# Shaping a nanobody against a phosphodiesterase GAF domain

Our target is a GAF domain from the cGMP-specific 3',5'-cyclic phosphodiesterase of Drosophila erecta. The site we will look at combines helices, a short strand and the loops around them.

Here is the target: DIDVLCHKILVNVGLLTHADRGSLFLAKGTPTNKYLVAKLFDVTQKTALKDAVTRASAEEIIIPFGIGIAGMVAQTKQMINIKEAYKDARFNCEIDLKTGYKTNAILCMPICNYEGDIIGVAQIINKTNGGCFKGCMEFDEHDVEIFRRYLTFCGIGI

And here is our starting nanobody: QVQLVESGGALVQPGGSLRLSCAASGFTLRDYEMRWYRQAPGKEREWVAAIASKGGAATYEDSVKGRFTISRDDARNTVYLQMNSLKPEDTAVYYCAANGGPYRRYVLRDDDSVHWGQGTQVTVSS

Folding the sequences together gives this model.
Amino acid sequence: DIDVLCHKILVNVGLLTHADRGSLFLAKGTPTNKYLVAKLFDVTQKTALKDAVTRASAEEIIIPFGIGIAGMVAQTKQMINIKEAYKDARFNCEIDLKTGYKTNAILCMPICNYEGDIIGVAQIINKTNGGCFKGCMEFDEHDVEIFRRYLTFCGIGI
Amino acid sequence: QVQLVESGGALVQPGGSLRLSCAASGFTLRDYEMRWYRQAPGKEREWVAAIASKGGAATYEDSVKGRFTISRDDARNTVYLQMNSLKPEDTAVYYCAANGGPYRRYVLRDDDSVHWGQGTQVTVSS
């Protein structure tokens, strides 16, 4: 089951990169009107698959290509890795304000099919265990490689 | 077209107050997350404050918490930044920005990502 696979991937990536949570979005729409829809939202180590799917549906998060970090990644097919989200004007903080969560670090990557077409975007946010380097919690090249390898498995199953 | 115009910047003494305004035209502010940024000479632009569409919930950069207040008046298509207890390090050009948020139930065309104003100068000096 693709939902089970992607959920396990987000949980495992979170463990290995020390990310606080992750989300996965699917590309939808027509060639002239593309957007992302949340498939799994705010997956932590403690988040059951059912809750992640329910949360994604309940939030009805729709991100036009080119809007926000995830939308920009979808548009350009280039990853974005930032350590201070609020400094980046592309970051939209509406969800943070609604939920009371504060996003700092974001690592966001495209998911493409064999032909190079965008089929989704995944992101992980915030380093955990984070007191060790106060104010410098960012995803490094090791984290990028882990995330890239795990997303290949998601891309195969979609 | 889409335009954001800041106003209210001035020279003020340390400890003083200013209120900045950002008027939007060509779009309806209500559906946008609004932000203030500032840029001091020779420095990178930094985020100051953000306010959600509709709900009025706000968040602030640590150095301005308790001194600055972002607010919005959607009927006047305007966002404000009230700045109290101003310090010399607050000297900068202040910009407002509108971000068309992903928090919509329907799909928007991808012709607006972030809109910027031209800036208003705030100088805090004795």

Every structure I describe is predicted, and every verdict on binding comes from scoring those predictions, with nothing measured. Numbering runs sequentially along each chain, without an antibody scheme, and a residue is the nanobody's unless I assign it to the target. We compare each mutant with the working design, the best one so far.

## CDR3 and its neighbouring loops

The model cannot place the starting nanobody with confidence, so its residues have no contacts we can trust. We begin with Arg35Tyr + Tyr103Trp + Asp112Met, which removes a charge each from CDR1 and CDR3 and enlarges an aromatic ring. By the model, this mutant is less likely to bind. Its placement is also uncertain, so contacts cannot tell us why.

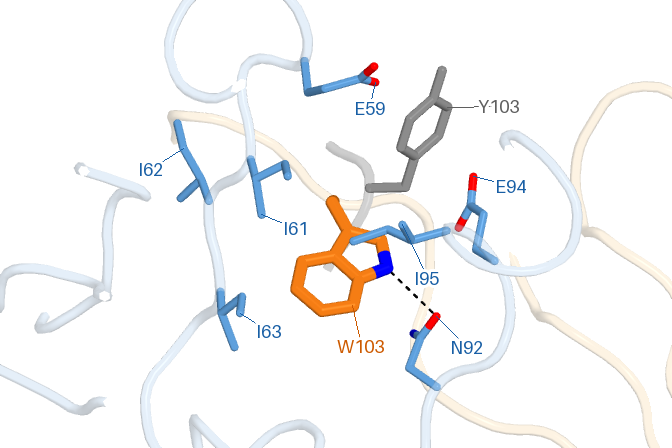
Tyr103Trp is shown with the old side chain in gray, the new one in orange, and target residues including Ile61, Ile63 and Asn92 in blue. Throughout, dashed lines are the polar contacts of just the one model drawn; the description keeps to bonds found in a majority of the models.

Arg35Tyr + Asp112Phe + Ser113Val pairs the same CDR1 mutation with two hydrophobic side chains late in CDR3. It is inferior by the score, and still has no reliable position.

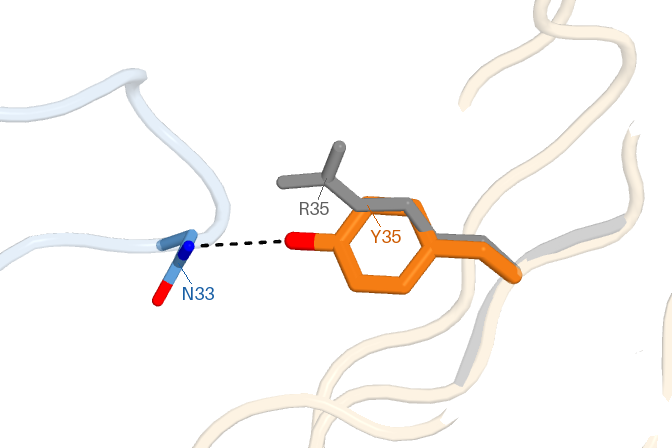
Arg35Tyr appears with target Asn33, the old binder overlaid on the new pose.

Now stay within CDR3: Asn99Gly + Pro102Met + Val107Phe loosens the backbone and adds hydrophobic bulk. The model finds binding less likely. A more flexible loop may cost more to order, but we have no dependable structure to check.

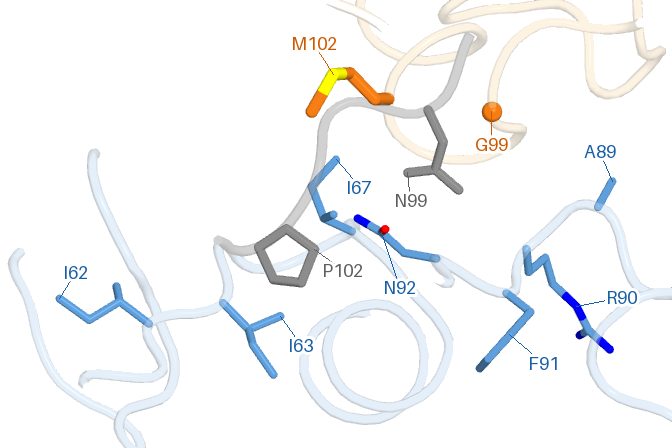
Asn99Gly and Pro102Met are drawn with target Ile63, Ile67, Ala89 and Asn92.

What about rearranging charge? Arg35Ile + Tyr103Arg + Asp110Gln moves an arginine from CDR1 to CDR3 and removes an acid. The score rates it inferior, with the pose unresolved.

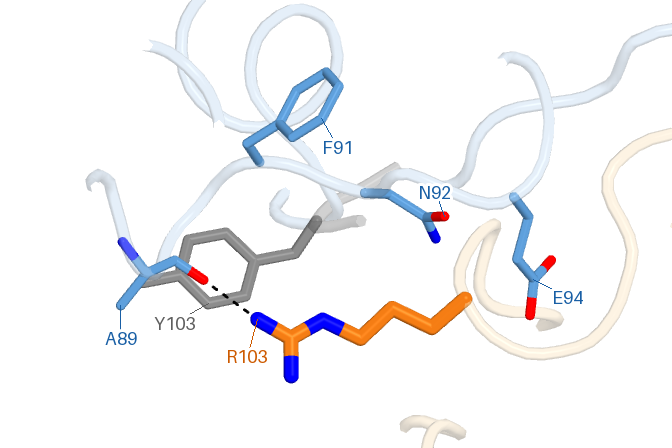
Tyr103Arg is shown with target Ala89, Phe91, Asn92 and Glu94, the old binder overlaid on the new pose.

Arg35Ile + Pro102Tyr + Tyr103Glu shifts the tyrosine back one position and puts an acid in its old place. This mutant, too, is less likely to bind according to the model, which offers no clear interface.

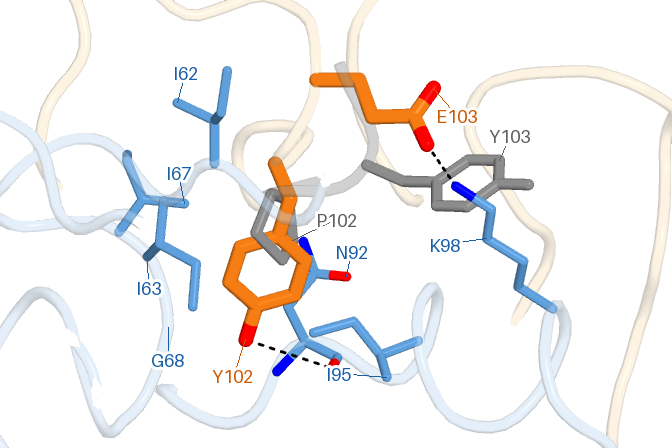
Pro102Tyr and Tyr103Glu appear with target Ile63, Ile67, Ile95 and Lys98.

Leu29Ile + Ala57Pro + Pro102Tyr tries that tyrosine with a conservative CDR1 swap and a stiffer CDR2. By the score it is inferior, and its placement stays in doubt.

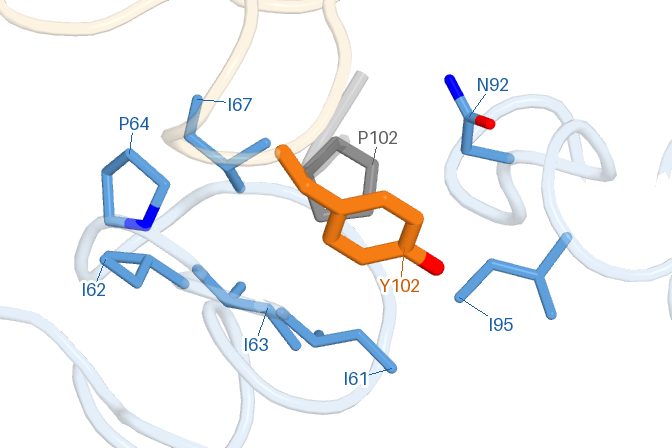
Pro102Tyr is drawn with target Ile61, Ile63, Ile67 and Ile95.

Ala52Ile + Ala58Trp + Asp110Met enlarges two CDR2 alanines and makes CDR3 greasier. Predicted binding becomes less likely. The extra hydrophobic surface brings no settled pose, and the starting sequence remains our working design.

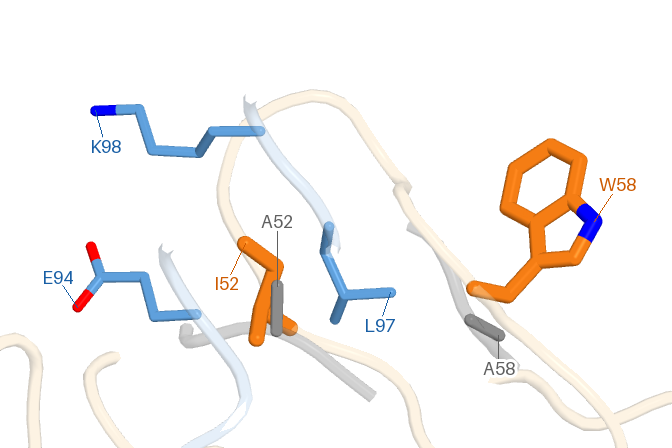
Ala52Ile and Ala58Trp are shown with target Glu94, Leu97 and Lys98.

Pro102Tyr + Asp112Pro + Ser113Asn combines the tyrosine with a proline and an amide late in CDR3. This mutant is more likely to bind, by the model, and becomes the working design. We now have an interface to read. Tyr102 lies against target Ile61, Ile63, Ile67, Asn92 and Ile95, a largely hydrophobic patch that suits a broad ring. Asn113 rests on target Ile67, while Pro112 makes no consistent contact. Since Tyr102 also appears in two inferior mutants, I infer that its value depends on the surrounding sequence, perhaps on how Pro112 and Asn113 shape the loop.

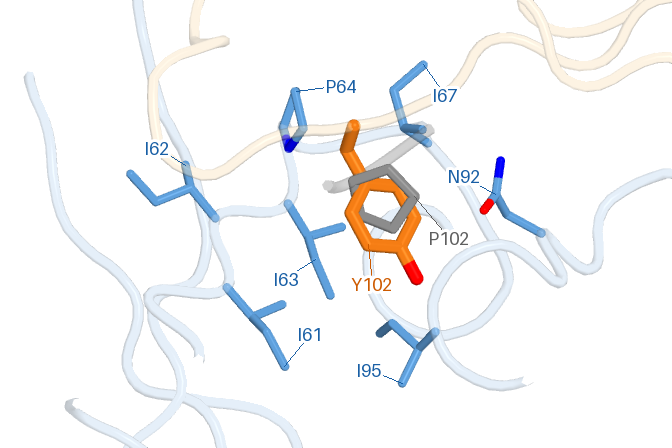
Pro102Tyr appears with target Ile61, Ile63, Ile67, Asn92 and Ile95.

## The face opposite target Asn92 and Glu94

Consider Ser53Met + Gly101Ala + Arg104Tyr. Ser53 hydrogen-bonds to target Glu94 through both backbone and side chain, Gly101 grazes target Ile67 and Asn92, and Arg104 forms a salt bridge with target Glu60. The mutant is far inferior by the score, and the model can no longer place it reliably. Removing the partners of two target acids is a plausible cause, since methionine lacks serine's hydroxyl and tyrosine lacks arginine's charge.

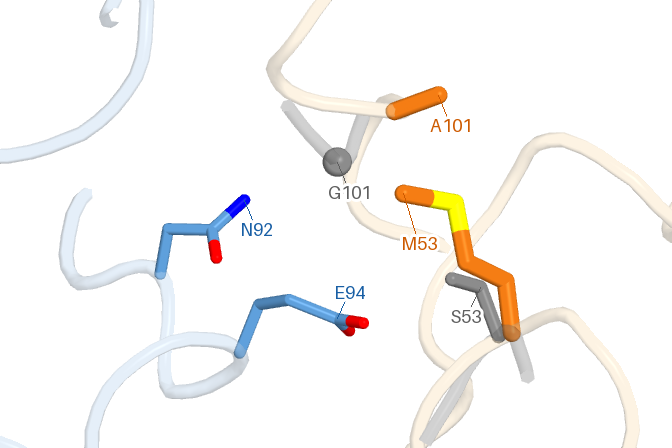
Ser53Met and Gly101Ala are drawn with target Asn92 and Glu94.

Ala52Glu + Arg104Lys + Arg105Trp keeps a positive charge at the position that pairs with target Glu60. Ala52 lightly touches target Glu94 and Leu97, and Arg105 brushes target Ile62. By the model, binding is far less likely, and the pose becomes uncertain. Glu52 may crowd the interface and repel target Glu94, though either CDR3 mutation could share the blame.

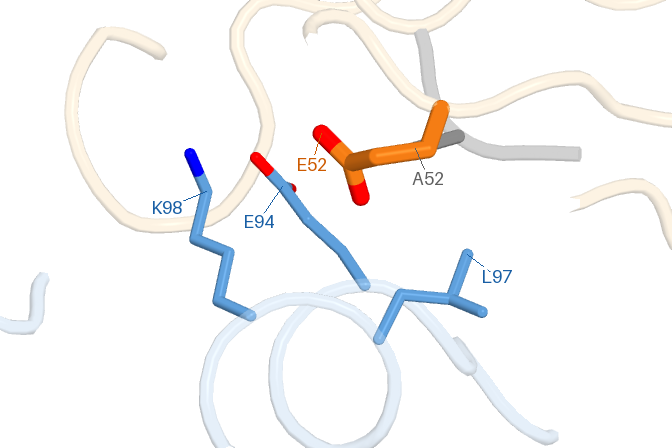
Ala52Glu is shown with target Glu94, Leu97 and Lys98.

Next is Ile51Thr + Lys54Tyr + Asn99Trp. Ile51 and Lys54 only skim target Leu97 and Glu94, respectively. Asn99 hydrogen-bonds to target Asn92 and to the backbone of target Ala89 and Phe91. The score judges this mutant far inferior, and no trustworthy pose remains. I suspect Asn99Trp most, because a bulky indole cannot reproduce the bonding of a small amide.

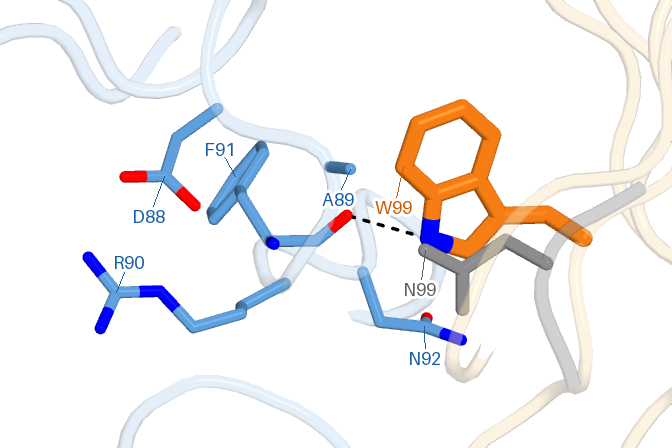
Asn99Trp appears with the target loop from Asp88 to Asn92.

In Lys54Met + Gly100Glu + Val114Leu, we change the lysine that skims target Glu94, a glycine whose backbone bonds to target Asn92, and a valine resting on target Ala89. The mutant is about as likely to bind, by the model, so the working design stays. All three contacts survive, which makes sense for a glancing touch, a backbone bond and a conservative swap. Elsewhere, Tyr60 and Asp62 engage target Lys102 and Tyr103 meets target Glu60, while Glu33 and Arg35 lose hydrogen bonds. These changes may simply cancel.

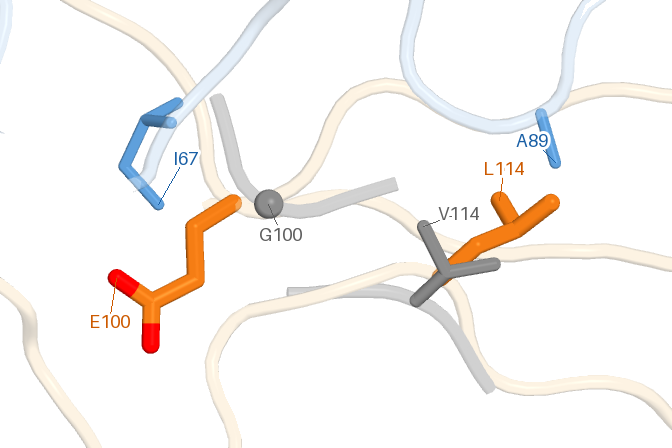
Gly100Glu and Val114Leu are drawn with target Ile67 and Ala89.

Now take Glu33Thr + Ala57Asp + Val107Pro. Glu33, in CDR1, hydrogen-bonds to target Asn92 and the backbone of target Cys93, and lies against target Glu94. Ala57 contacts target Leu97, and Val107 grazes target Asn33 and Pro64. The result is far superior by the score, and we carry all three mutations forward.

Thr33 hydrogen-bonds to target Asn92 and Glu94. An acid facing an acid has become a neutral donor, which is my preferred explanation, although no mutant isolates it. Asp57 keeps the contact with target Leu97, and Pro107 settles against target Tyr35 and Pro64. Arg35 shifts its hydrogen bond from the backbone of target Asp88 to that of Ala89, and Asn113 gains one to the backbone of target Gly66, while Tyr37 and Asn99 give up some contact.

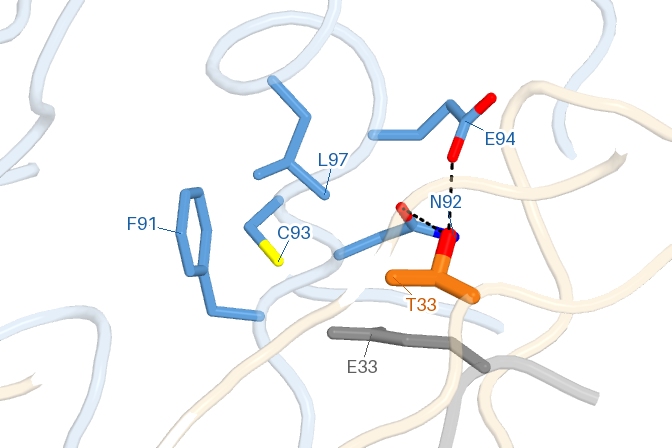
Glu33Thr is shown with target Asn92, Cys93 and Glu94.

Ala52Met + Tyr102Trp + Arg105Leu enlarges the alanine on target Leu97 and the ring on the target's isoleucine patch, and replaces an arginine that just reaches target Glu60 and Ile62. The model considers this mutant far less likely to bind and cannot settle on its position. Perhaps the packed positions have little spare room. That would fit the losses with isoleucine and glutamate at 52, though those also come with other mutations.

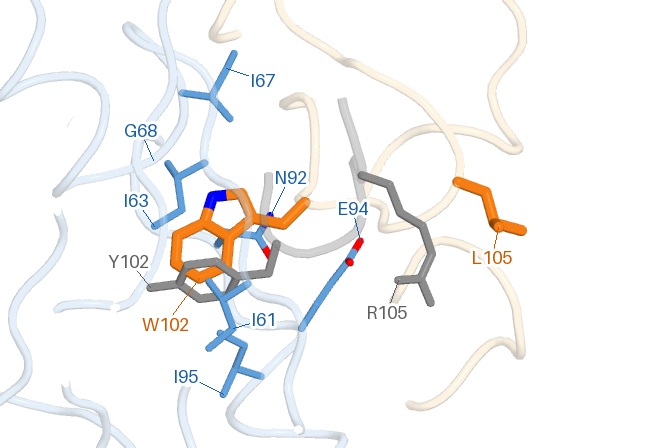
Tyr102Trp and Arg105Leu appear with target Ile61, Ile63, Ile67 and Ile95.

With Gly56Thr + Gly101Val + Tyr106Arg, we start from little contact: Gly56 has no regular partner, Gly101 brushes target Asn92, and Tyr106 brushes target Ile62. This mutant is superior by the score and becomes the working design. Val101 packs against target Glu94, while neither Thr56 nor Arg106 holds a contact. Arg104 picks up packing and a salt bridge with target Glu60, and Thr33 loses its bond to target Asn92. Valine may fill a gap and restrain CDR3. Its fit also suggests that size at 101 is not what troubles the earlier mutant containing Gly101Ala.

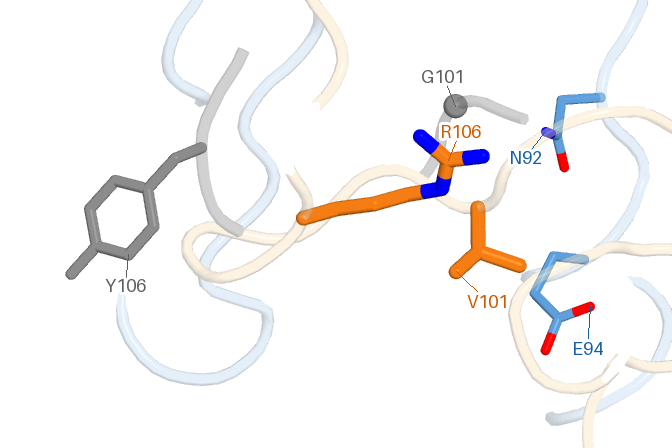
Gly101Val and Tyr106Arg are drawn with target Asn92 and Glu94, the old binder overlaid on the new pose.

## CDR2 at target Leu97, and the base of CDR3

Ala50Ile + Thr59Val + Leu108Phe makes three positions more hydrophobic. Ala50 grazes target Cys93 and Leu97, Thr59 lies on target Tyr86 and Leu97, and Leu108 skims target Pro64. By the model, the mutant is less likely to bind. Yet Ile50 now packs against target Tyr86 and Cys93, Val59 keeps its partners, and Phe108 rests on target Pro64. Tyr103 even gains backbone bonds to target Ile61 and Ile62. The cost may lie elsewhere: Asn99 and Gly100 lose their bonds to target Ala89 and Asn92, and Asp57 loses its packing on target Leu97, as though the added bulk shifts the nanobody.

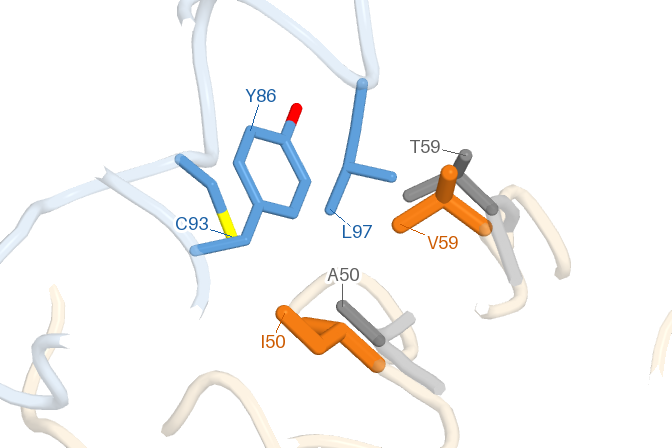
Thr59Val and Ala50Ile are shown with target Tyr86, Cys93 and Leu97.

How about Thr33Ser + Ala58Thr + Asn113Asp? Thr33 bonds to target Glu94, and Ala58 lightly touches target Leu97. Asn113 bonds to the backbone of target Gly66 and Gly68 while leaning on target Ile67 and Arg90. The score puts this mutant far below the working design. Ser33 only grazes target Cys93 and Glu94, and Thr58 adds no contact. Asp113 keeps target Ile67 and Gly68 but loses Gly66 and Arg90, and the Arg104 salt bridge goes too. Threonine's methyl group may help aim its hydroxyl, and aspartate's side chain cannot donate a hydrogen bond as asparagine's does. Either could matter.

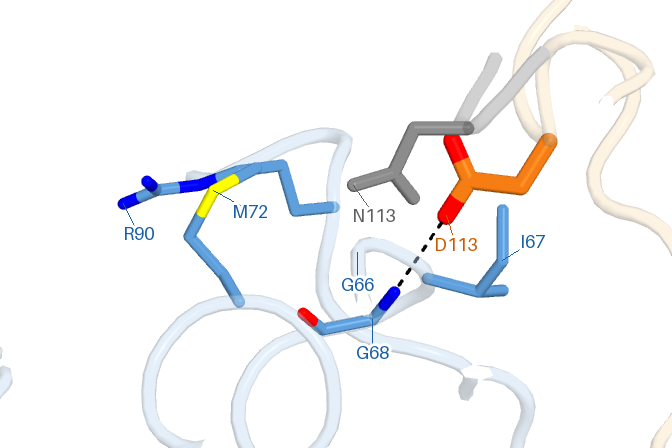
Asn113Asp appears with target Gly66, Ile67, Gly68 and Arg90.

Asp57Phe + Tyr103Ile + Val114Tyr puts rings at the positions resting on target Leu97 and Ala89, and removes one that brushes target Glu60 and Ile62. Binding is far less likely, by the model, and the placement turns unreliable. Crowding is one guess: position 114 accommodates leucine, but tyrosine may be too large.

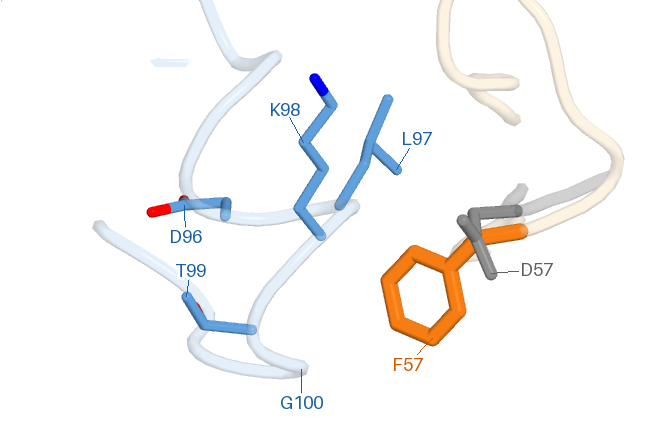
Asp57Phe is drawn with target Asp96, Leu97 and Lys98.

In Lys54Arg + Asp57Leu + Pro107Ile, the lysine just reaches target Lys98, the aspartate sits on target Leu97, and the proline by now has no stable contact. This mutant is inferior by the score. Arg54 finds no steady partner, Leu57 moves to target Lys98, and Ile107 only grazes target Pro64. Thr33, Tyr102 and Tyr103 gain hydrogen bonds, but Arg104 loses target Glu60 and Asn113 loses target Arg90. Those losses may outweigh the gains.

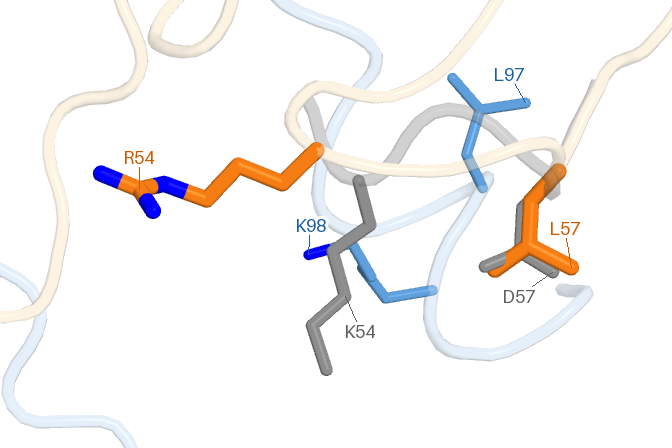
Asp57Leu and Lys54Arg are shown with target Leu97 and Lys98.

## The interface as a whole

The best design overall carries Glu33Thr + Gly56Thr + Ala57Asp + Gly101Val + Pro102Tyr + Tyr106Arg + Val107Pro + Asp112Pro + Ser113Asn. By the model, it is far more likely to bind than the starting nanobody, with moderate confidence in its interface.

Here is its sequence: QVQLVESGGALVQPGGSLRLSCAASGFTLRDYTMRWYRQAPGKEREWVAAIASKGTDATYEDSVKGRFTISRDDARNTVYLQMNSLKPEDTAVYYCAANGVYYRRRPLRDDPNVHWGQGTQVTVSS

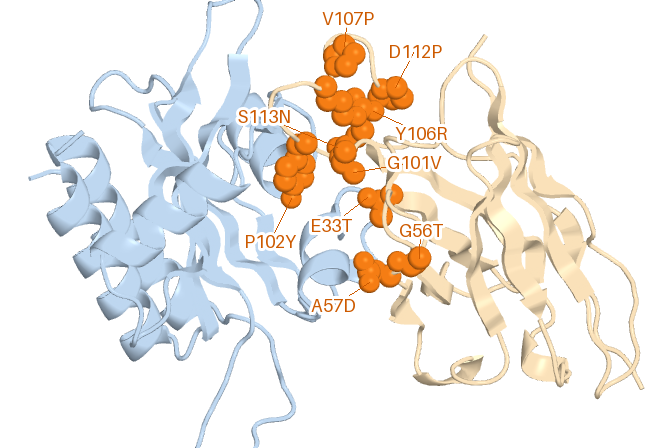
The final complex has the target in pale blue and the binder in pale orange, with side chains that differ from the start as orange spheres.

So what does this target want? The mutations come in groups, so advice on any one position is an inference. The predictions favor a tyrosine at 102 on the target's isoleucine patch, with valine beside it at 101. They favor small neutral donors, Thr33 and Ser53, opposite target Glu94, and Arg104 opposite target Glu60. Along the target's exposed backbone they favor hydrogen bonds from Arg35, Tyr37, Asn99 and Asn113, while the backbone of Gly100 holds target Asn92. Compact side chains at 52, 57 and 59 surround target Leu97, Val114 and Trp116 cover target Ala89, and Trp47 lies on target Tyr86 and Lys102.

The predictions argue against acids at 33, 52 or 113, against larger side chains at 52, 99 or 102, and against bulky hydrophobic residues at 57. Above all, they favor keeping the hydrogen bonds around target Ala89, Asn92 and Glu94 over adding hydrophobic contact at their expense.